The target was the putative anti-sigma-B factor antagonist (anti-anti-sigma-B factor) of Legionella.

Target sequence: MTDFVFEPAERMTFATVDADRKRLSSFYRSAAQQGSITINLEKVQHCDSAGLALLIEAKRLARQFNRTCKITGMSRQLAALAEFCRVSNLLAND

Starting nanobody (VHH), numbered sequentially along the chain: DVQLQESGGGLVQAGGSLRLSCAASGSVSSLDGMGWWRQAPGKEREFVARISNTGRTNLADSVKGRFTISIDSAENTLALQMNRLKPEDTAVYYCFAFGYDDYWGQGTQVTVSS

A model of the two together, with the target as the first chain:
Amino acid sequence: MTDFVFEPAERMTFATVDADRKRLSSFYRSAAQQGSITINLEKVQHCDSAGLALLIEAKRLARQFNRTCKITGMSRQLAALAEFCRVSNLLAND
Amino acid sequence: DVQLQESGGGLVQAGGSLRLSCAASGSVSSLDGMGWWRQAPGKEREFVARISNTGRTNLADSVKGRFTISIDSAENTLALQMNRLKPEDTAVYYCFAFGYDDYWGQGTQVTVSS
């Protein structure tokens, strides 16, 4: 079984994140109970603290469903924001 | 809203093939992908296969190598080619679509006789 990949929208901000939250929920409900989850951030160009909260929620949902979850494609700017907000360890891959 | 219409189910002998189709209509631009789940009598729904709007596919281990999923984006028609069918594949097959919301078809019966 291959990796299940979720791609958020280009903007992950307070104004836009609700749409991606709905998409993320639907993504998890439609994924098999087996296999790994990847959150691919390559398309993300703008992110604020609401966007980081969504990524943390994605990690939490994966644990709830006993799935592995990794984040790929994180830009330097997004990594710096995560460090500034002190959530880098919550987004770390195992 | 998105409407899903399945077709192609039926009765087939073990070792045979069937091709399921699912036509999507309505606000299809809101979808991230489509796929198939199945439910045998007395069992919970089971993931079969899905394909994303970028072409990435996932198949359940029980059908890998026997089933192929594809989509005709011009007609928004999902297909599941099922080869080397086994009695264990007998189920109602549900088309689903995912994105902002979940959408499910009414199901089509596939019966594989021994």

All structures and changes in binding described here were computed, and none was checked by experiment.

Trial 1 introduced p.Asp32Gln/p.Phe96His into the binder. Asp32 in CDR1 had packed and formed a salt bridge with target Arg23, while Phe96 in CDR3 had rested on target Ser30. Against the target, this form was predicted to perform far worse than the starting sequence, which remained the working design. The variant could not be placed reliably on the target. Losing the negative charge or making the aromatic ring smaller and more polar could each have been responsible.

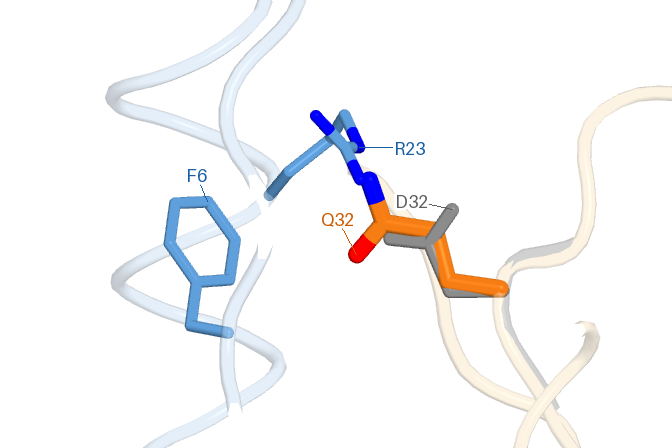
Close-up of p.Asp32Gln laid onto the earlier design's pose, with the old side chain gray, the new one orange and target Phe6 and Arg23 blue. In every panel, a dashed line is a polar contact in that particular model; the description keeps to bonds found in a majority of the models.

Trial 2 made p.Tyr100Trp in CDR3, where the tyrosine had lain against Ala19 and Arg23 of a target helix. The substitution was flagged as probably binding more loosely than the working design and was dropped. Tryptophan kept the contact with Arg23 but lost Ala19, suggesting that the larger ring fitted less well with the loop as it then stood.

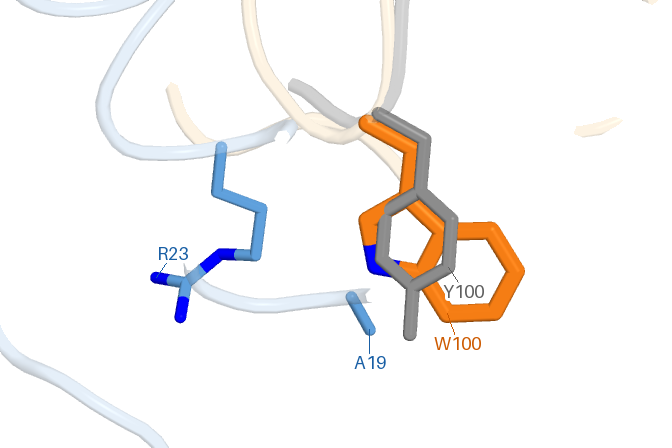
Close-up of p.Tyr100Trp with target Ala19 and Arg23.

Trial 3 tested p.Gly99Leu, also in CDR3. The glycine's backbone had made a hydrogen bond to target Ser26. Scored against the target, the variant showed a large predicted loss in affinity and was discarded. No dependable bound arrangement emerged. Glycine takes little room and permits unusual backbone angles, so a side chain here may have crowded or strained the loop.

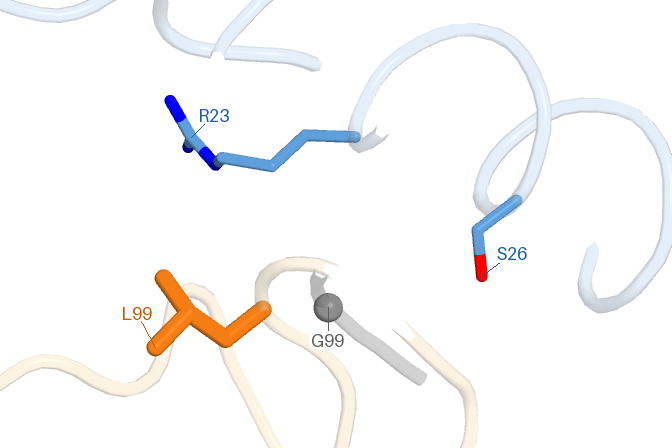
Close-up of p.Gly99Leu with target Arg23 and Ser26.

Trial 4 made p.Phe98Leu at the neighboring CDR3 position, whose ring had packed against target Ser30. The leucine form was predicted to perform far worse than the working design and was not kept. Its placement on the target was uncertain, leaving no contacts to interpret. Possibly a branched aliphatic side chain suited this part of the helix poorly.

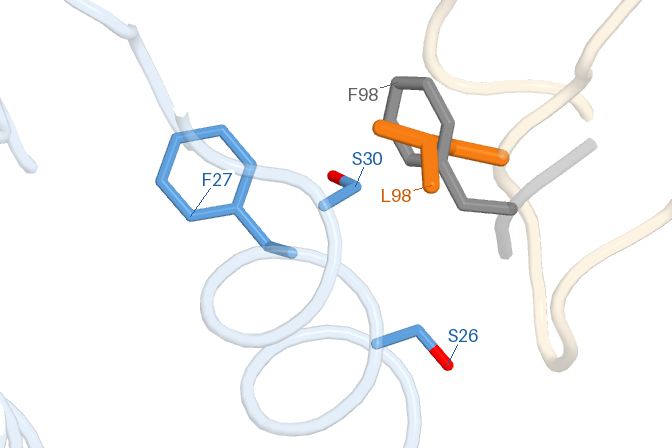
Close-up of p.Phe98Leu with target Ser26, Phe27 and Ser30.

Trial 5 combined p.Asp32Pro/p.Tyr100Glu. Both original binder residues had touched target Arg23, Asp32 with a salt bridge and Tyr100 by packing that extended to Ala19. The pair was flagged as probably much looser in binding and was set aside. The model did not settle on a convincing complex. Proline removed a charge and constrained CDR1, while glutamate removed an aromatic surface, and their effects could not be separated.

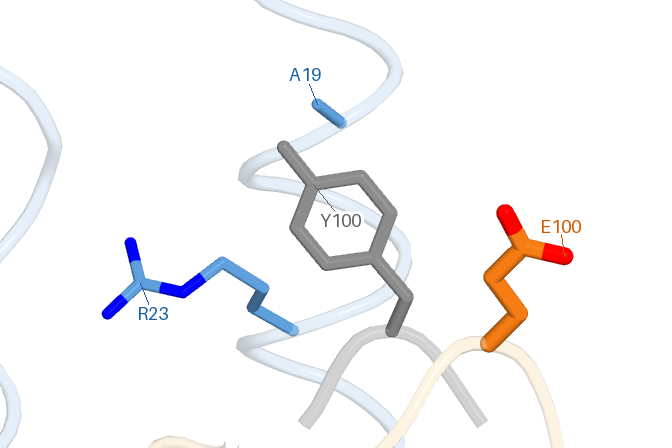
Close-up of p.Tyr100Glu laid onto the earlier design's pose, with target Ala19 and Arg23.

Trial 6 changed CDR2 with p.Arg56Val/p.Leu59Thr. Arg56 had packed against Val5 on a target strand, and Leu59 had made no lasting contact. The variant gave a predicted loss in affinity, so the working design stood. Thr59 gained a backbone hydrogen bond to target Thr2, but Val56 had no steady contact with the target. Valine was perhaps too short to reach the strand, though neither substitution was tested alone.

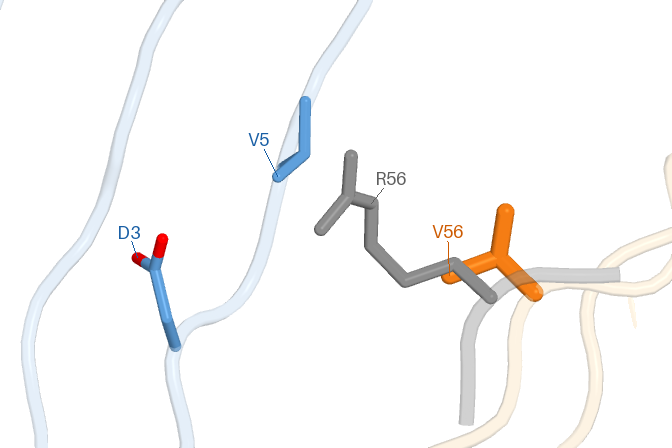
Close-up of p.Arg56Val with target Asp3 and Val5.

Trial 7 made the single substitution p.Asp32Asn, at the CDR1 residue that had formed the salt bridge to target Arg23. This form was predicted to perform far worse than the working design and was rejected. No reliable binding position was found. Asparagine has nearly the shape of aspartate but is neutral, so the result pointed to the charge as the important feature, in line with the earlier variants carrying glutamine and proline.

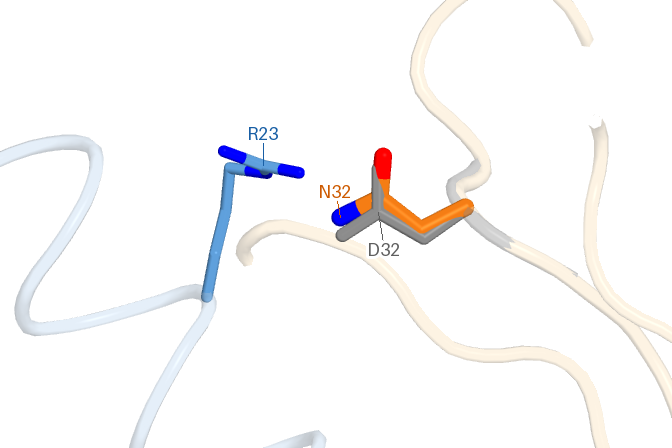
Close-up of p.Asp32Asn laid onto the earlier design's pose, with target Arg23.

Trial 8 tested p.Arg50Phe in CDR2. The arginine had packed against target Phe4 and Phe27 and made a hydrogen bond to target Ser30. The substitution was flagged as probably weakening binding greatly and went no further. The complex could not be modelled with confidence. An aromatic ring might seem a natural partner for phenylalanines, but arginine's reach, flexibility and capacity for cation–π interactions may have served this site better.

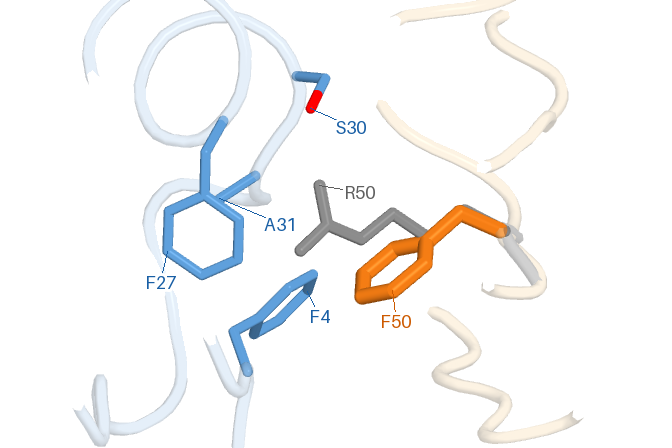
Close-up of p.Arg50Phe laid onto the earlier design's pose, with target Phe4, Phe27, Ser30 and Ala31.

Trial 9 paired p.Thr57Leu/p.Asp102Leu. Thr57 in CDR2 had lacked a steady contact, whereas Asp102 in CDR3 had packed and hydrogen-bonded with target Ser26 and formed a salt bridge with target Arg29. The variant showed a predicted gain in affinity and became the working design. Leu57 only grazed target Thr2, Leu102 packed against Arg29, and binder Asp101 took over the salt bridge. Arg29 thus seemed to gain a hydrophobic neighbor while keeping an acidic partner, although the benefit could not be assigned to either leucine alone.

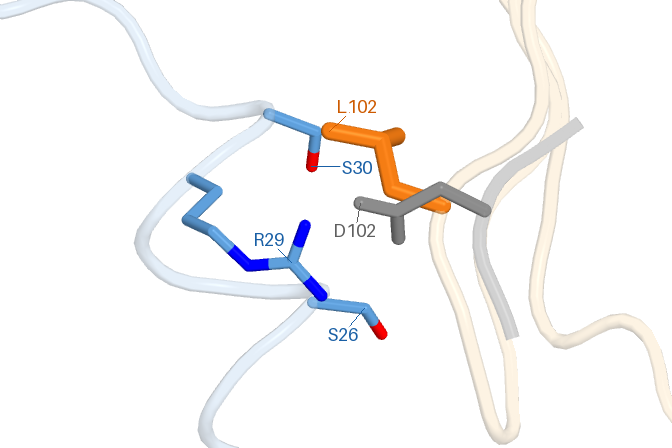
Close-up of p.Asp102Leu with target Ser26, Arg29 and Ser30.

Trial 10 made p.Asn58Lys in CDR2. In the working design, the asparagine had hydrogen-bonded to target Thr2 and the backbone of Asp3, and packed on Phe4. The lysine form was predicted to perform worse and was not carried forward. Lys58 packed against Asp3 and Phe4 and formed a salt bridge with Asp3, but the hydrogen bonds disappeared, as did the packing of binder Asp32 on target Arg23. An exposed ion pair apparently did not replace the close fit of a short amide to the target's N-terminal segment.

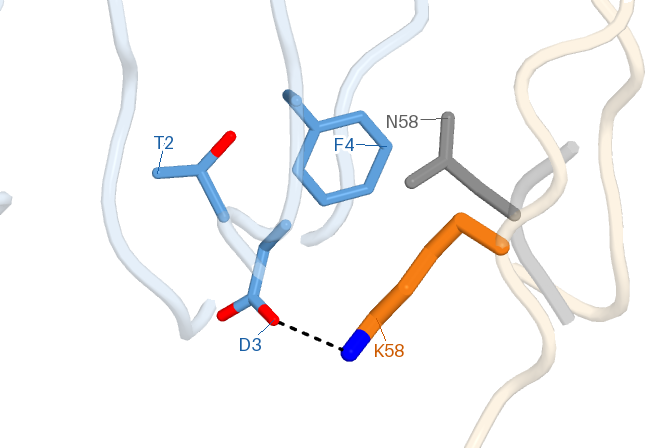
Close-up of p.Asn58Lys with target Thr2, Asp3 and Phe4.

Trial 11 introduced p.Asp32Leu/p.Arg56Lys/p.Leu59Phe/p.Phe96Leu. Asp32 had paired with target Arg23, and Arg56 had packed on target Val5 and, in this working design, formed a salt bridge with Glu7. Leu59 had brushed target Thr2, and Phe96 had rested on target Ser30. The combination was flagged as probably far looser in binding and was discarded. It yielded no trustworthy bound structure. Removing the charge at position 32 might have been enough, judging from trial 7, but the other substitutions could also have contributed.

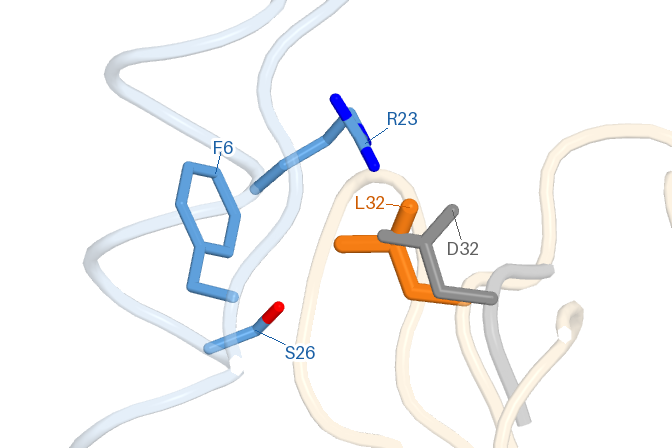
Close-up of p.Asp32Leu laid onto the earlier design's pose, with target Phe6, Arg23 and Ser26.

Trial 12 tested p.Gly99Asn, at the CDR3 position whose backbone had bonded to target Ser26. The variant gave a predicted loss in affinity and was dropped. Asn99 preserved that hydrogen bond, and binder Tyr100 gained packing on target Lys22. However, binder Asp32 no longer packed on target Arg23, and binder Asp101 lost its salt bridge to target Arg29. Even a small polar side chain appeared to shift the loop at the expense of nearby contacts.

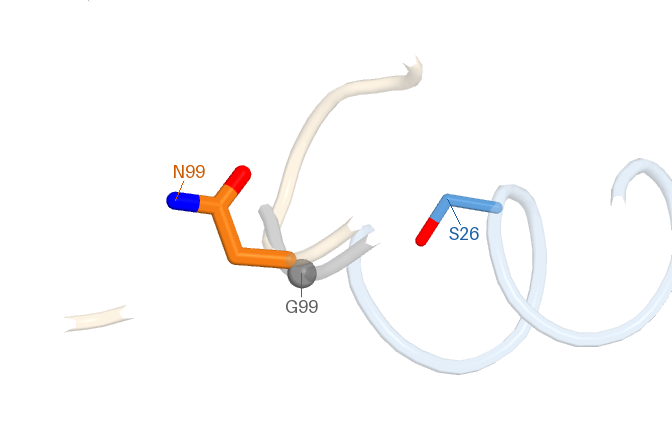
Close-up of p.Gly99Asn with target Ser26.

Trial 13 made p.Phe98Asp. In the working design, this CDR3 ring had lain across target Ser26, Phe27 and Ser30. The aspartate form was predicted to perform better and became the working design. Asp98 packed against both serines but not Phe27, and binder Arg50 lost its hydrogen bond to target Ser30. These contacts did not explain the gain. A polar group may simply have been more comfortable beside the serines than phenylalanine or leucine.

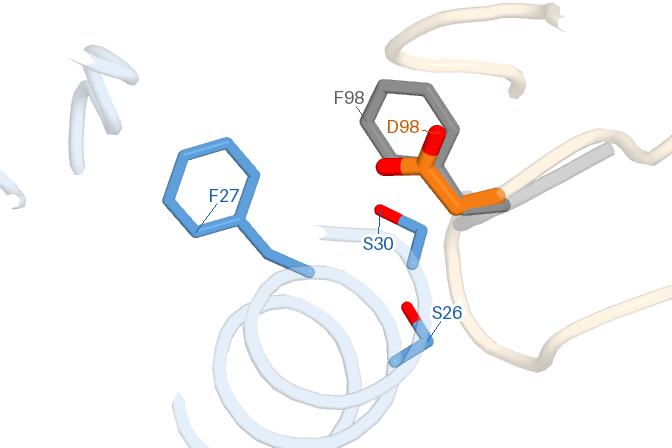
Close-up of p.Phe98Asp with target Ser26, Phe27 and Ser30.

Trial 14 combined p.Phe96Leu/p.Asp98Leu in CDR3. Phe96 had packed on target Ser30, and Asp98 on Ser26 and Ser30. The pair was flagged as probably binding much more loosely than the working design and was not retained. Leu96 scarcely reached Ser30, while Leu98 packed on Ser26 and Phe27. Binder Arg50 regained its hydrogen bond to Ser30 and binder Tyr100 made a backbone hydrogen bond to Ser26, but framework Trp37 lost its bond to the Ser30 backbone. Poorer coverage of target Ser30 was a plausible cause, and leucine at position 98 had already fared badly alone.

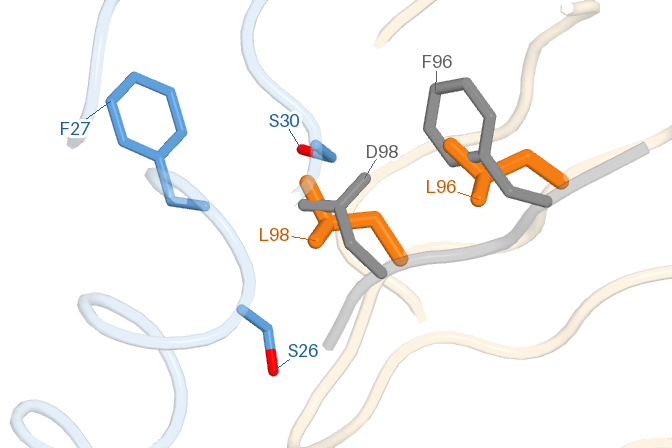
Close-up of p.Asp98Leu and p.Phe96Leu with target Ser26, Phe27 and Ser30.

Trial 15 introduced p.Ser30Lys/p.Arg56Tyr/p.Asp98Gln/p.Tyr100Trp. The binder's own Ser30, in CDR1, had made no steady contact. Arg56 had packed on target Val5, Asp98 on target Ser26 and Ser30, and Tyr100 on target Ala19 and Arg23. The variant showed a predicted gain in affinity and became the working design.

Lys30 also stayed clear of the target. Tyr56 packed on Val5 and Glu7 and hydrogen-bonded to target Asn40. Gln98 made hydrogen bonds to Ser26 and the Arg23 backbone while packing on Ser26, Phe27 and Ser30. Trp100, unlike in trial 2, touched both Ala19 and Arg23. Elsewhere, binder Phe47 reached target Met1, and binder Thr54 packed and hydrogen-bonded with target Glu7. Tyr56 and Gln98 seemed the likeliest contributors, since each combined packing with hydrogen bonding, but no variant isolated them.

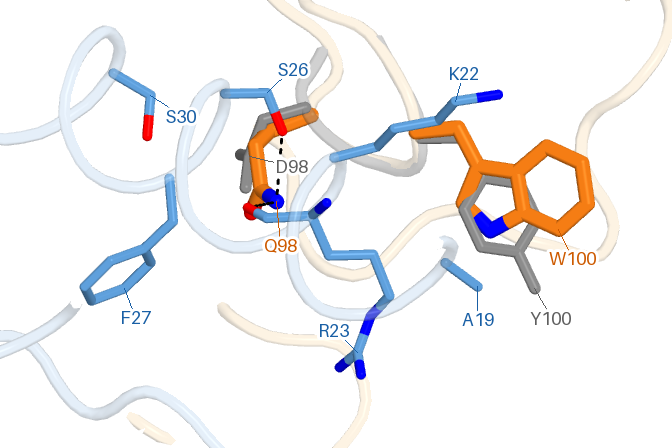
Close-up of p.Asp98Gln and p.Tyr100Trp with target Ala19, Lys22, Arg23, Ser26, Phe27 and Ser30.

Trial 16 made p.Gln98Phe/p.Gly99Asp. Gln98 had hydrogen-bonded to target Arg23 and Ser26 and packed on Ser26, Phe27 and Ser30, while the Gly99 backbone had bonded to Ser26. This form was predicted to perform far worse than the working design and was rejected. Phe98 touched only Ser30, and Asp99 kept the backbone bond. Binder Arg50 gained a hydrogen bond to Ser30 and Trp100 reached target Lys22, but Trp37 lost its bond to the Ser30 backbone and Asp101 its salt bridge to target Arg29. The Lys22 and Arg29 changes echoed trial 12, suggesting that a side chain at position 99 again displaced the loop, with the loss of glutamine perhaps adding to the cost.

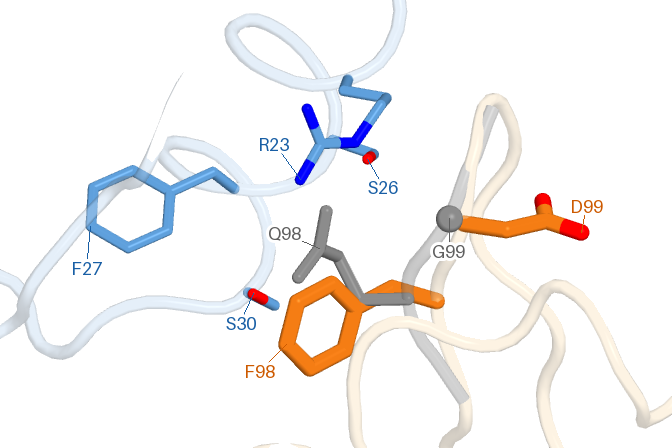
Close-up of p.Gln98Phe and p.Gly99Asp with target Arg23, Ser26, Phe27 and Ser30.

The best design overall came from trial 15 and differed from the start by p.Ser30Lys/p.Arg56Tyr/p.Thr57Leu/p.Phe98Gln/p.Tyr100Trp/p.Asp102Leu. It was predicted to bind far better than the starting nanobody, and its interface was modelled with confidence.

Final sequence: DVQLQESGGGLVQAGGSLRLSCAASGSVSKLDGMGWWRQAPGKEREFVARISNTGYLNLADSVKGRFTISIDSAENTLALQMNRLKPEDTAVYYCFAQGWDLYWGQGTQVTVSS

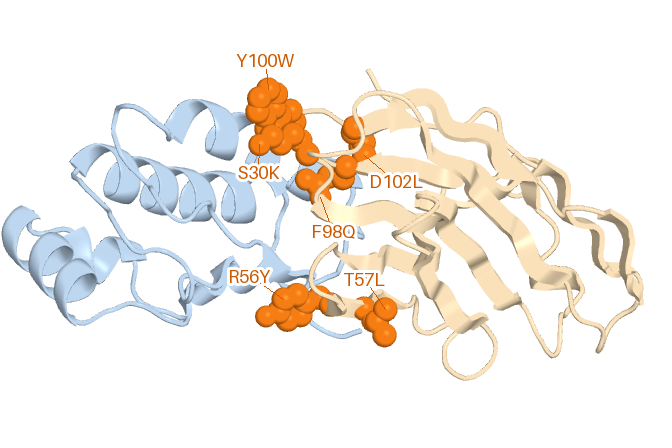
The whole final complex, with the target pale blue, the binder pale orange and side chains that differ from the start shown as orange spheres.

Along the target helix, the predictions favored a binder with aspartate at position 32 facing Arg23, glycine at 99 bonding to Ser26, and a polar residue at 98, with glutamine offering both hydrogen bonds and packing. They favored Asp101 alongside Leu102 at target Arg29, and an aromatic residue at 100 over target Ala19 and Arg23, though tryptophan helped, if at all, only in combination. Binder Trp37 and Phe96 held target Ser30, and every variant replacing Phe96 fared badly, always with other substitutions present.

Around the target's N-terminal segment, the predictions favored binder Arg50 against Phe4 and Phe27, the short amide of Asn58 at Thr2 and Asp3, and a far-reaching side chain such as tyrosine at 56 over Val5 and Glu7. Binder Phe47, Thr54, Leu57 and Asp61 also made contacts there, but their separate contributions were untested. The predictions argued against neutralizing binder position 32, adding a side chain at 99, and placing leucine at 98, phenylalanine at 50 or lysine at 58.